# Fitting a Nanobody to a Luciferase Domain-Containing Protein, Swap by Swap

Our target is the luciferase domain-containing protein from Streptosporangiaceae, possibly just one domain of it, and our binder is a nanobody.

Target sequence: MLSRWRPVRDDSNMAVRAHTSDRSTEGVANVAAQLVRWPDLALKRTRRGLGFRSGGREIVRMPGDHTAELLLTTAVIDRWARVLTDCRRVTPGRDAGWVTMTIEGKADADLFLSLVSVAIKVNQASR

Starting nanobody: EVQLVESGGGTVQPGGSLRLSCEVSGTNFTQAADGWDRQAPGKQRELVATIDRDGETDYADSVKGRFAISRDKDKNTVYLEMNNLKPEDTAVYYCDVLALDVTLDAVILSWGQGTQVTVSS

Predicted starting complex, target first:
């Protein structure tokens, strides 16, 4: 089930609200809500959707309602290659060092949040 | 619920300046980031400037060096200072806010009614 953003217009303002028939799923908007609370991340709107920066570097991208991208670095991807391949939920991204997840439920959301925690640490260690 | 009111638009000659303001109000949200979009007649909506909670800014290439976004947290107001305006800057300008809606437990993008900026001789 996909979450959808749909504008709602009123006389003084227009707002985009989460439009979903399945508010119990852990879509990107709910993952973003959790990440916003993390002190190490800053949310920003980009041309490609939502982004989160750690120490001024973008490490999370959310280009669609159920798609999230994460900068794990090539070193982590290589070290964890077997685990990531067996997972089947995490695939190589289009840019080096990035991976992509489709988030379709709580298990995906929890995995993604765990991977974001790793990404914060490894990108802080990388100078 | 977030409410946004833009003001400060108007008509200016090329090379002129304007300062747009956006008052942000409402309850049950935590404001995470602010921005300005614009939409010219017949064109798609364009992200012009953003400022995050740490004060880091980004700009579209077409406005870099001419526009400056800022936020006054005490007044809960976001500004866009526009200098050296050109005819291609003519558009409706929208203030936007990314906010955590605590009731929905979700990040929501909200924007106001817009304010017209016209640059013509």
């Amino acid at each position: 089930m996909l979450s959808r953003w749909r504008p709602v217009r009123d006389d003084s303002n227009m707002a985009v609200r989460a439009h979903t028939s399945d508010r119990s799923t852990e879509g990107v908007a709910n993952v973003a809500a959790q990440l916003v609370r993390w002190p190490d991340l800053a949310l920003k709107r980009t041309r490609r959707g939502l982004g989160f920066r750690s120490g001024g570097r973008e490490i999370v991208r959310m280009p669609g309602d159920h798609t999230a991208e994460l900068l794990l670095t090539t070193a982590v991807i290589d070290r964890w290659a077997r685990v990531l391949t067996d997972c089947r939920r995490v695939t190589p991204g289009r840019d080096a060092g990035w991976v992509t997840m489709t988030i379709e439920g709580k298990a995906d959301a929890d995995l993604f949040l765990s991977l974001v925690s790793v990404a914060i640490k490894v990108n802080q260690a990388s100078r | 619920e977030v409410q946004l009111v833009e003001s400060g638009g108007g008509t200016v000659q090329p090379g002129g300046s304007l300062r747009l303001s956006c008052e942000v109000s409402g309850t049950n949200f935590t404001q995470a980031a602010d921005g300005w979009d614009r939409q010219a007649p017949g064109k798609q909506r364009e992200l012009v400037a953003t400022i995050d909670r740490d004060g880091e800014t980004d700009y579209a290439d077409s406005v870099k060096g001419r526009f400056a976004i800022s936020r006054d947290k005490d007044k809960n107001t976001v500004y866009l200072e526009m200098n050296n305006l050109k005819p291609e800057d003519t558009a409706v300008y929208y203030c936007d806010v990314l906010a955590l809606d605590v009731t929905l437990d979700a990040v929501i993008l909200s924007w106001g009614q817009g304010t017209q900026v016209t640059v013509s001789s």

Everything I say about binding here is computed, structures and outcomes alike; none of it has been measured. Residues are numbered sequentially along each chain, not by an antibody scheme.

## 1. L104S

We begin in CDR3, the nanobody's longest loop, with the swap L104S. Annotation for L104S: predicted affinity-reducing. The starting design therefore remains the incumbent, our name for the best design so far.

In the incumbent, binder L104 has no lasting contact with the target. After the swap, the model can't place S104 with any confidence. We trade a large, greasy side chain for a small, polar one, but with no contact to lose, the interface doesn't tell us why the prediction drops.

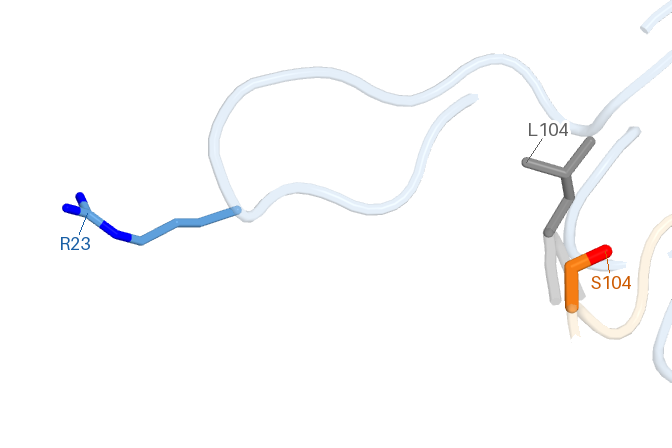
Close-up of L104S, with the old side chain in gray, the new one in orange and target residue R23 in blue. Each close-up shows one of several predicted models, with close polar atoms joined by dashes; a bond that most other predictions lack is treated as absent in the text.

## 2. D96S

Next comes D96S, also in CDR3. By the model's reckoning, the D96S variant is a stronger binder than the incumbent, so S96 is carried forward.

Binder D96 forms a salt bridge with target R45. S96 gives up the charge but still hydrogen-bonds to that same arginine. The binder also shifts its pose. Binder D52 gains a salt bridge with target R53, and binder V107 now packs against target V36, while binder T50 loses its packing on target K44. Perhaps a small polar group is enough beside R45, though the shift means we can't credit that one contact alone.

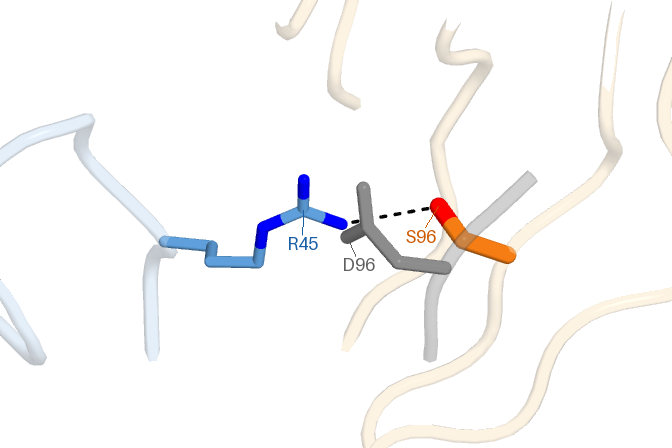
Close-up of D96S with target residue R45.

## 3. S110G

Further along CDR3, we try S110G. With S110G, this binder is predicted to grip the target about the same. The incumbent stays, and so does its serine.

Binder S110 only grazes target N13 and M14, and G110 is just as marginal against M14 and A15. Elsewhere, binder L104 and I108 pick up packing on target R17, and binder L109 gains a backbone-to-backbone hydrogen bond with target V16. Those extras bring no predicted benefit. Losing a side chain as small as serine's probably costs little when it hardly touches anything.

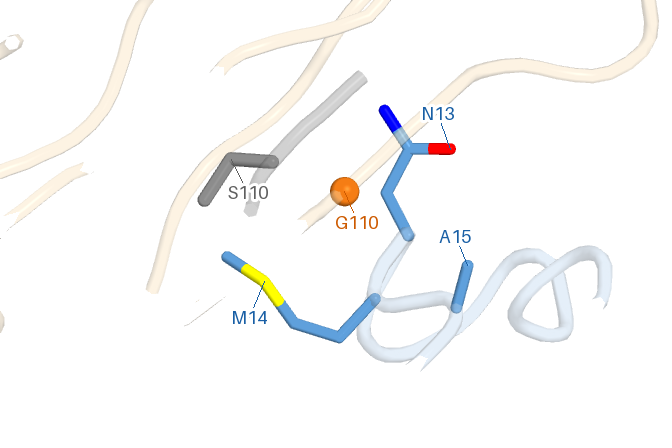
Close-up of S110G with target residues N13, M14 and A15.

## 4. L109R

One position back, the swap is L109R. Variant L109R, predicted target affinity versus the incumbent: lower. We keep L109.

Binder L109 packs on target M14 and R45. R109 holds no lasting contact at all, and the pose moves, with binder V107 leaving target V36 to pack on target A33 instead. The likely reason is charge: we have put an arginine where the old side chain sat against the target's own arginine, R45, and like charges repel.

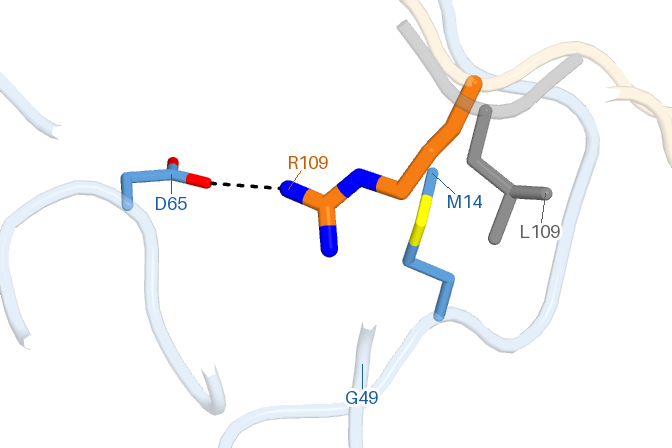
Close-up of L109R, with the old binder laid onto the new pose and target residues M14, G49 and D65.

## 5. D105Y

Still in CDR3, we test D105Y. D105Y is a loss for binding, and the model predicts a large one. D105 stays in the incumbent.

Binder D105 makes a salt bridge with target R37. Tyrosine is big and aromatic, but it carries no negative charge to pair with that arginine, and the model finds no position for Y105 that it trusts. The lost charge pair is the natural suspect.

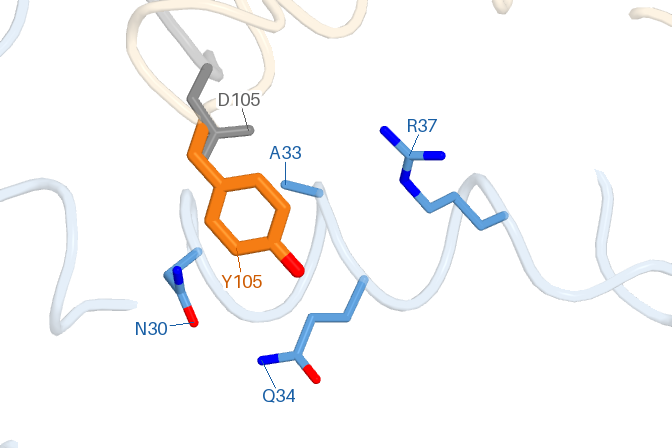
Close-up of D105Y with target residues N30, A33, Q34 and R37.

## 6. I108R

Now a greasy residue becomes a charged one: I108R, in CDR3. Annotation for I108R: predicted affinity-enhancing. R108 joins S96 in the incumbent.

On the contacts alone, you might not expect it. Binder I108 packs on target A15, whereas R108 merely brushes target T20. The pose shifts again, and binder V107 lets go of target V36. We see contacts lost and none clearly gained, so the interface doesn't explain this improvement.

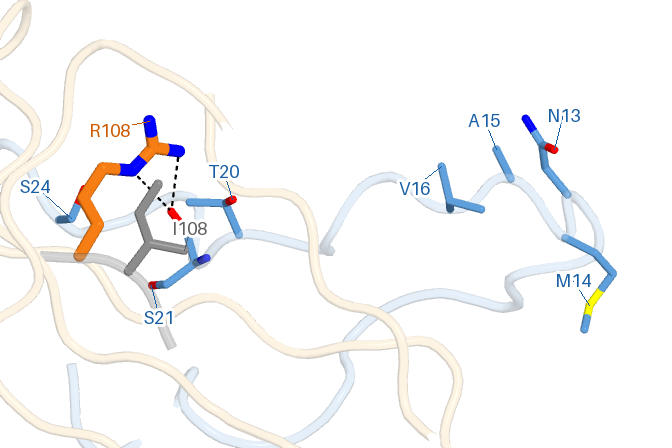
Close-up of I108R with target residues N13, M14, A15, V16, T20, S21 and S24.

## 7. S110Y

We return to position 110, this time going larger, with S110Y. By the model's reckoning, the S110Y variant is a far stronger binder than the incumbent, and Y110 is carried forward.

Neither S110 nor Y110 has a lasting contact with the target. What changes is the pose, and with it a different loop. Binder Q31, in CDR1, now packs on target V36, and its side chain hydrogen-bonds to the backbone of target V36 and L41. The bulky aromatic ring may favor this pose indirectly, but that is an inference, since the ring itself isn't seen holding the target.

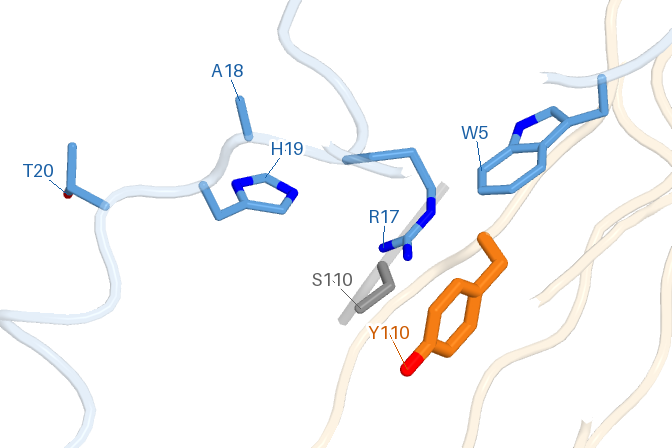
Close-up of S110Y with target residues W5, R17, A18, H19 and T20.

## 8. T30N

Over to CDR1, right beside Q31, for T30N. With T30N, this binder is predicted to grip the target worse. T30 stays.

Binder T30 itself does little, just grazing target V36, and N30 has no lasting contact. The bigger change is next door. As the pose shifts, binder Q31 loses its hydrogen bonds to the backbone of target L41 and L43 and its packing on target A42. Binder A33 gains packing on target K44, which evidently doesn't make up for it. The weaker prediction probably reflects Q31's losses more than T30's own contact.

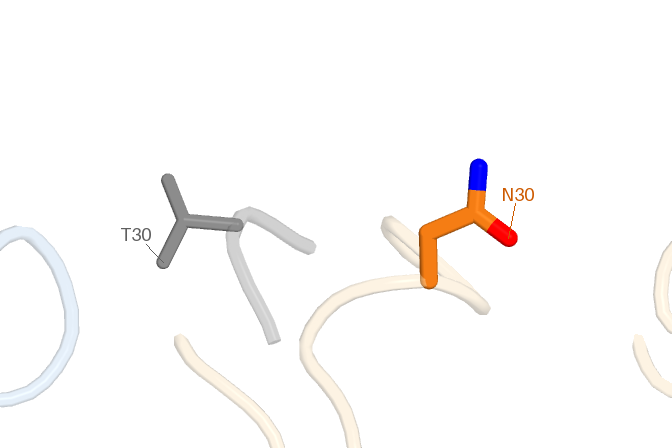
Close-up of T30N, with the old binder laid onto the new pose and no target residue close enough to be drawn.

## 9. Y110N

Back in CDR3, what if Y110 becomes a smaller polar residue, as in Y110N? Variant Y110N, predicted target affinity versus the incumbent: lower. The tyrosine stays.

Again, neither side chain at 110 holds the target. The pose shifts, though, and binder Q31 loses its packing on target V36 and its hydrogen bonds to the backbone of target V36 and L41. Binder A33 gains packing on target K44, and binder V107 on target L43. Asparagine is polar but lacks tyrosine's aromatic bulk, which may be what this position needs.

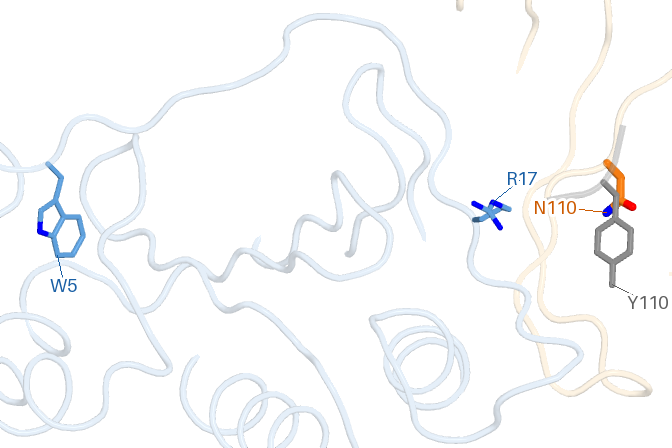
Close-up of Y110N with target residues W5 and R17.

## 10. D52R

In CDR2, we reverse a charge with D52R. D52R is a loss for binding, according to the prediction. D52 remains in the incumbent.

Binder D52 forms a salt bridge with target R53. R52 can't do that, since both residues are positive. It does find new partners, packing on target A42 and hydrogen-bonding to the backbone of target L43. Binder D58 gains packing and a salt bridge with target K44, and binder L104 packs on target T25. Against that, binder Q31 loses its contacts with target V36 and L41. Giving up the opposite-charge pair is a plausible part of the cost.

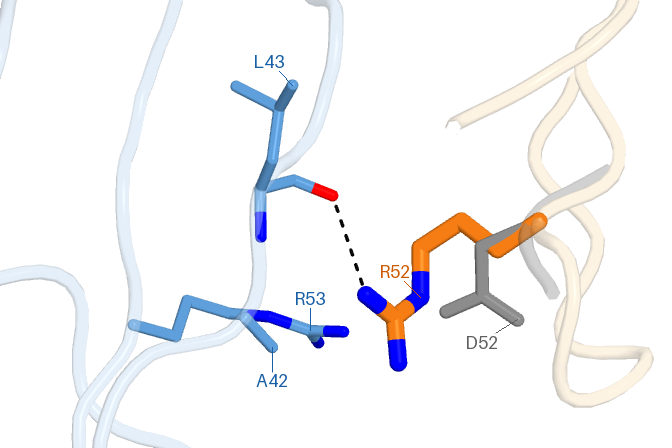
Close-up of D52R, with the old binder laid onto the new pose and target residues A42, L43 and R53.

## 11. R53E

The neighboring CDR2 residue gets the opposite treatment: R53E. Annotation for R53E: strongly affinity-reducing, as predicted. The binder keeps its own R53.

That arginine hydrogen-bonds through its side chain to the backbone of target P39 and L41, and packs on target A42. E53 keeps none of this. Binder Q31 also loses contacts with target L41, A42 and L43. New packing appears from binder A33 on target K44, and from binder L98 and L109 on target W5, yet the prediction still falls sharply. Glutamate is shorter than arginine and oppositely charged, so it seems a poor stand-in here.

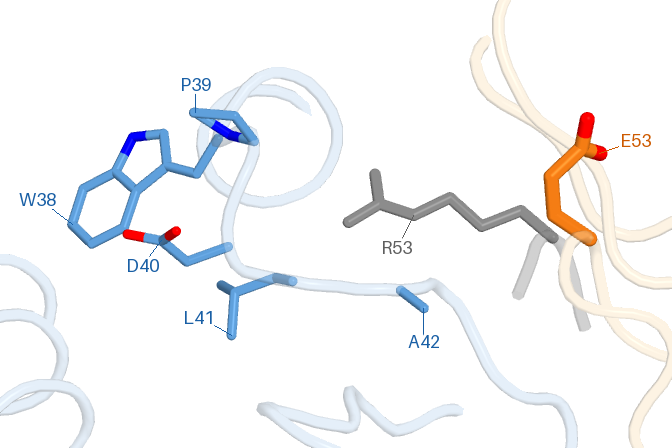
Close-up of R53E with target residues W38, P39, D40, L41 and A42.

## 12. L109Y

We revisit position 109 with an aromatic residue, L109Y. By the model's reckoning, the L109Y variant is a weaker binder than the incumbent. Leucine holds its place.

This one looks good on paper. Y109 keeps the packing on target R45 and adds backbone hydrogen bonds to target T20 and S21. But the pose shifts, and binder Q31 loses its hydrogen bonds to the backbone of target V36 and L41, plus its packing on target A42. Tyrosine, like the arginine tried earlier, is larger and more polar than leucine, and this position may tolerate neither change.

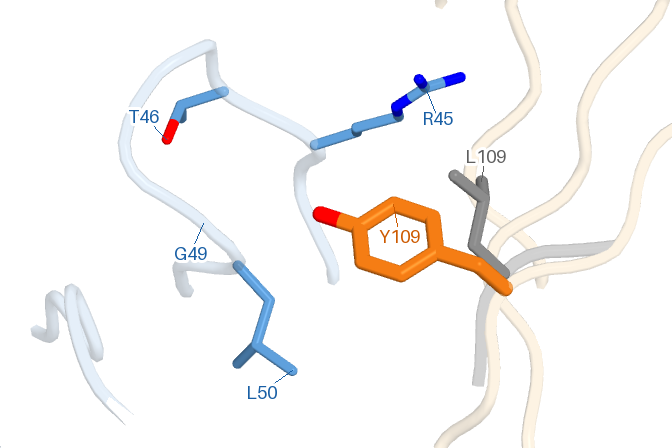
Close-up of L109Y, with the old binder laid onto the new pose and target residues R45, T46, G49 and L50.

## 13. A33D

In CDR1, we add a negative charge with A33D. With A33D, this binder is predicted to grip the target worse. A33 stays.

Binder A33 packs on target L43. D33 instead packs on target K44, forms a salt bridge with it, and hydrogen-bonds to the backbone of target R45. Binder T50 and D52 also gain contacts with K44, and binder A32 packs on L43. Even so, binder Q31 loses its hold on target V36 and L41. A new salt bridge may not repay what the shifted pose gives up.

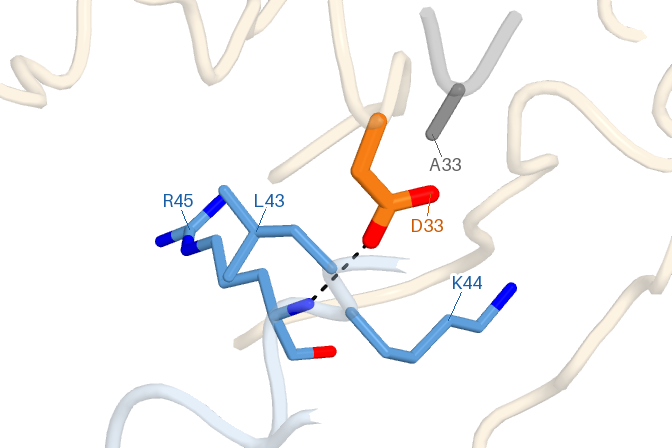
Close-up of A33D with target residues L43, K44 and R45.

## 14. Y110I

Can a greasy side chain without a ring do tyrosine's job? The swap is Y110I. Variant Y110I, predicted target affinity versus the incumbent: lower. Y110 stays.

I110 grazes target V16, which is more than Y110 manages. Binder A32 gains packing on target L43, D52 on target A42, and binder R53 a hydrogen bond to the backbone of target V36. Once more, binder Q31 loses its contacts with target V36 and L41. Isoleucine is greasy but not aromatic, so the ring may matter.

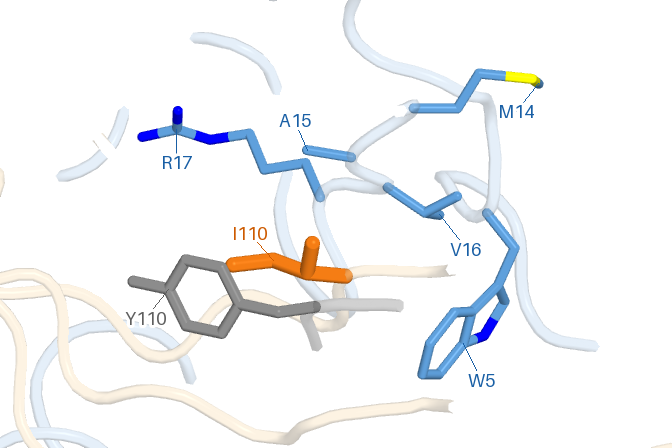
Close-up of Y110I with target residues W5, M14, A15, V16 and R17.

## 15. R53L

Finally, we give CDR2 an uncharged side chain with R53L. R53L is a loss for binding, and again a large one by prediction. The binder's R53 stays.

L53 keeps no lasting contact, so the hydrogen bonds to the backbone of target P39 and L41 and the packing on target A42 all go. Binder Q31 loses target V36 and L41 too. Gains by binder L4, A32 and D105 don't rescue the prediction. Leucine can't form those side-chain hydrogen bonds, which probably accounts for part of the drop.

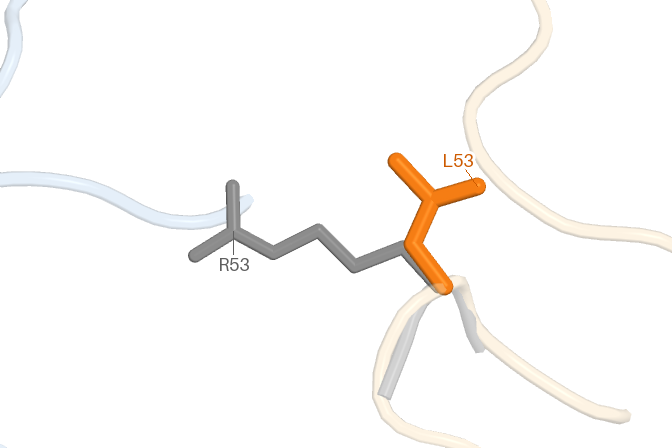
Close-up of R53L, with the old binder laid onto the new pose and no target residue close enough to be drawn.

## Where we end up

The best design overall is the starting nanobody with D96S/I108R/S110Y, and it is predicted to bind far better than the start.

Final nanobody: EVQLVESGGGTVQPGGSLRLSCEVSGTNFTQAADGWDRQAPGKQRELVATIDRDGETDYADSVKGRFAISRDKDKNTVYLEMNNLKPEDTAVYYCSVLALDVTLDAVRLYWGQGTQVTVSS

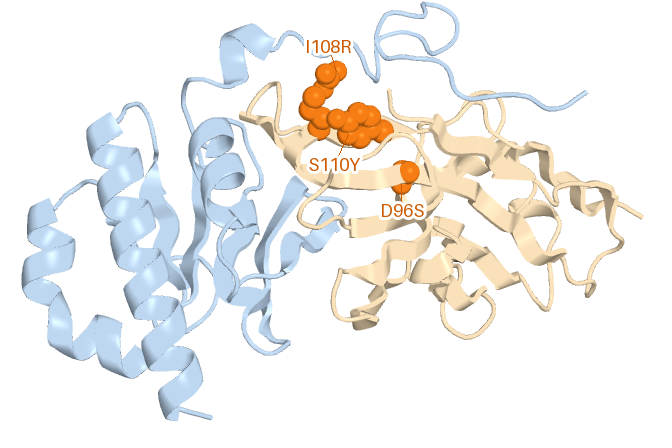
The whole final complex, with the target in pale blue, the binder in pale orange and the side chains that differ from the start as orange spheres.

## What this target wants from a binder

The predictions favor an arginine at binder position 53, reaching the backbone of target P39 and L41. Both glutamate and leucine there are predicted to be far worse. They also favor acidic residues facing the target's positive patch: D105 opposite target R37, and D52 opposite target R53. Beside target R45, though, serine at 96 is predicted to beat aspartate, so more negative charge isn't always better.

Position 109 favors leucine over arginine or tyrosine. Position 110 favors tyrosine over serine, asparagine or isoleucine, most likely by supporting the pose, since it has no lasting contact of its own. Arginine at 108 is favored over isoleucine, for reasons the contacts leave open.

In CDR1, the predictions favor keeping T30 and the small A33, on either side of Q31. We never swap Q31 itself, but every losing design tried after its contacts appear loses some of them. That makes it a likely anchor, not a proven one.

What to avoid, then, is removing R53 or D105, reversing the charge at 52, or judging a swap by its new contacts alone. Several designs here gain hydrogen bonds or a salt bridge and are still predicted to bind worse, because the rest of the interface moves with them.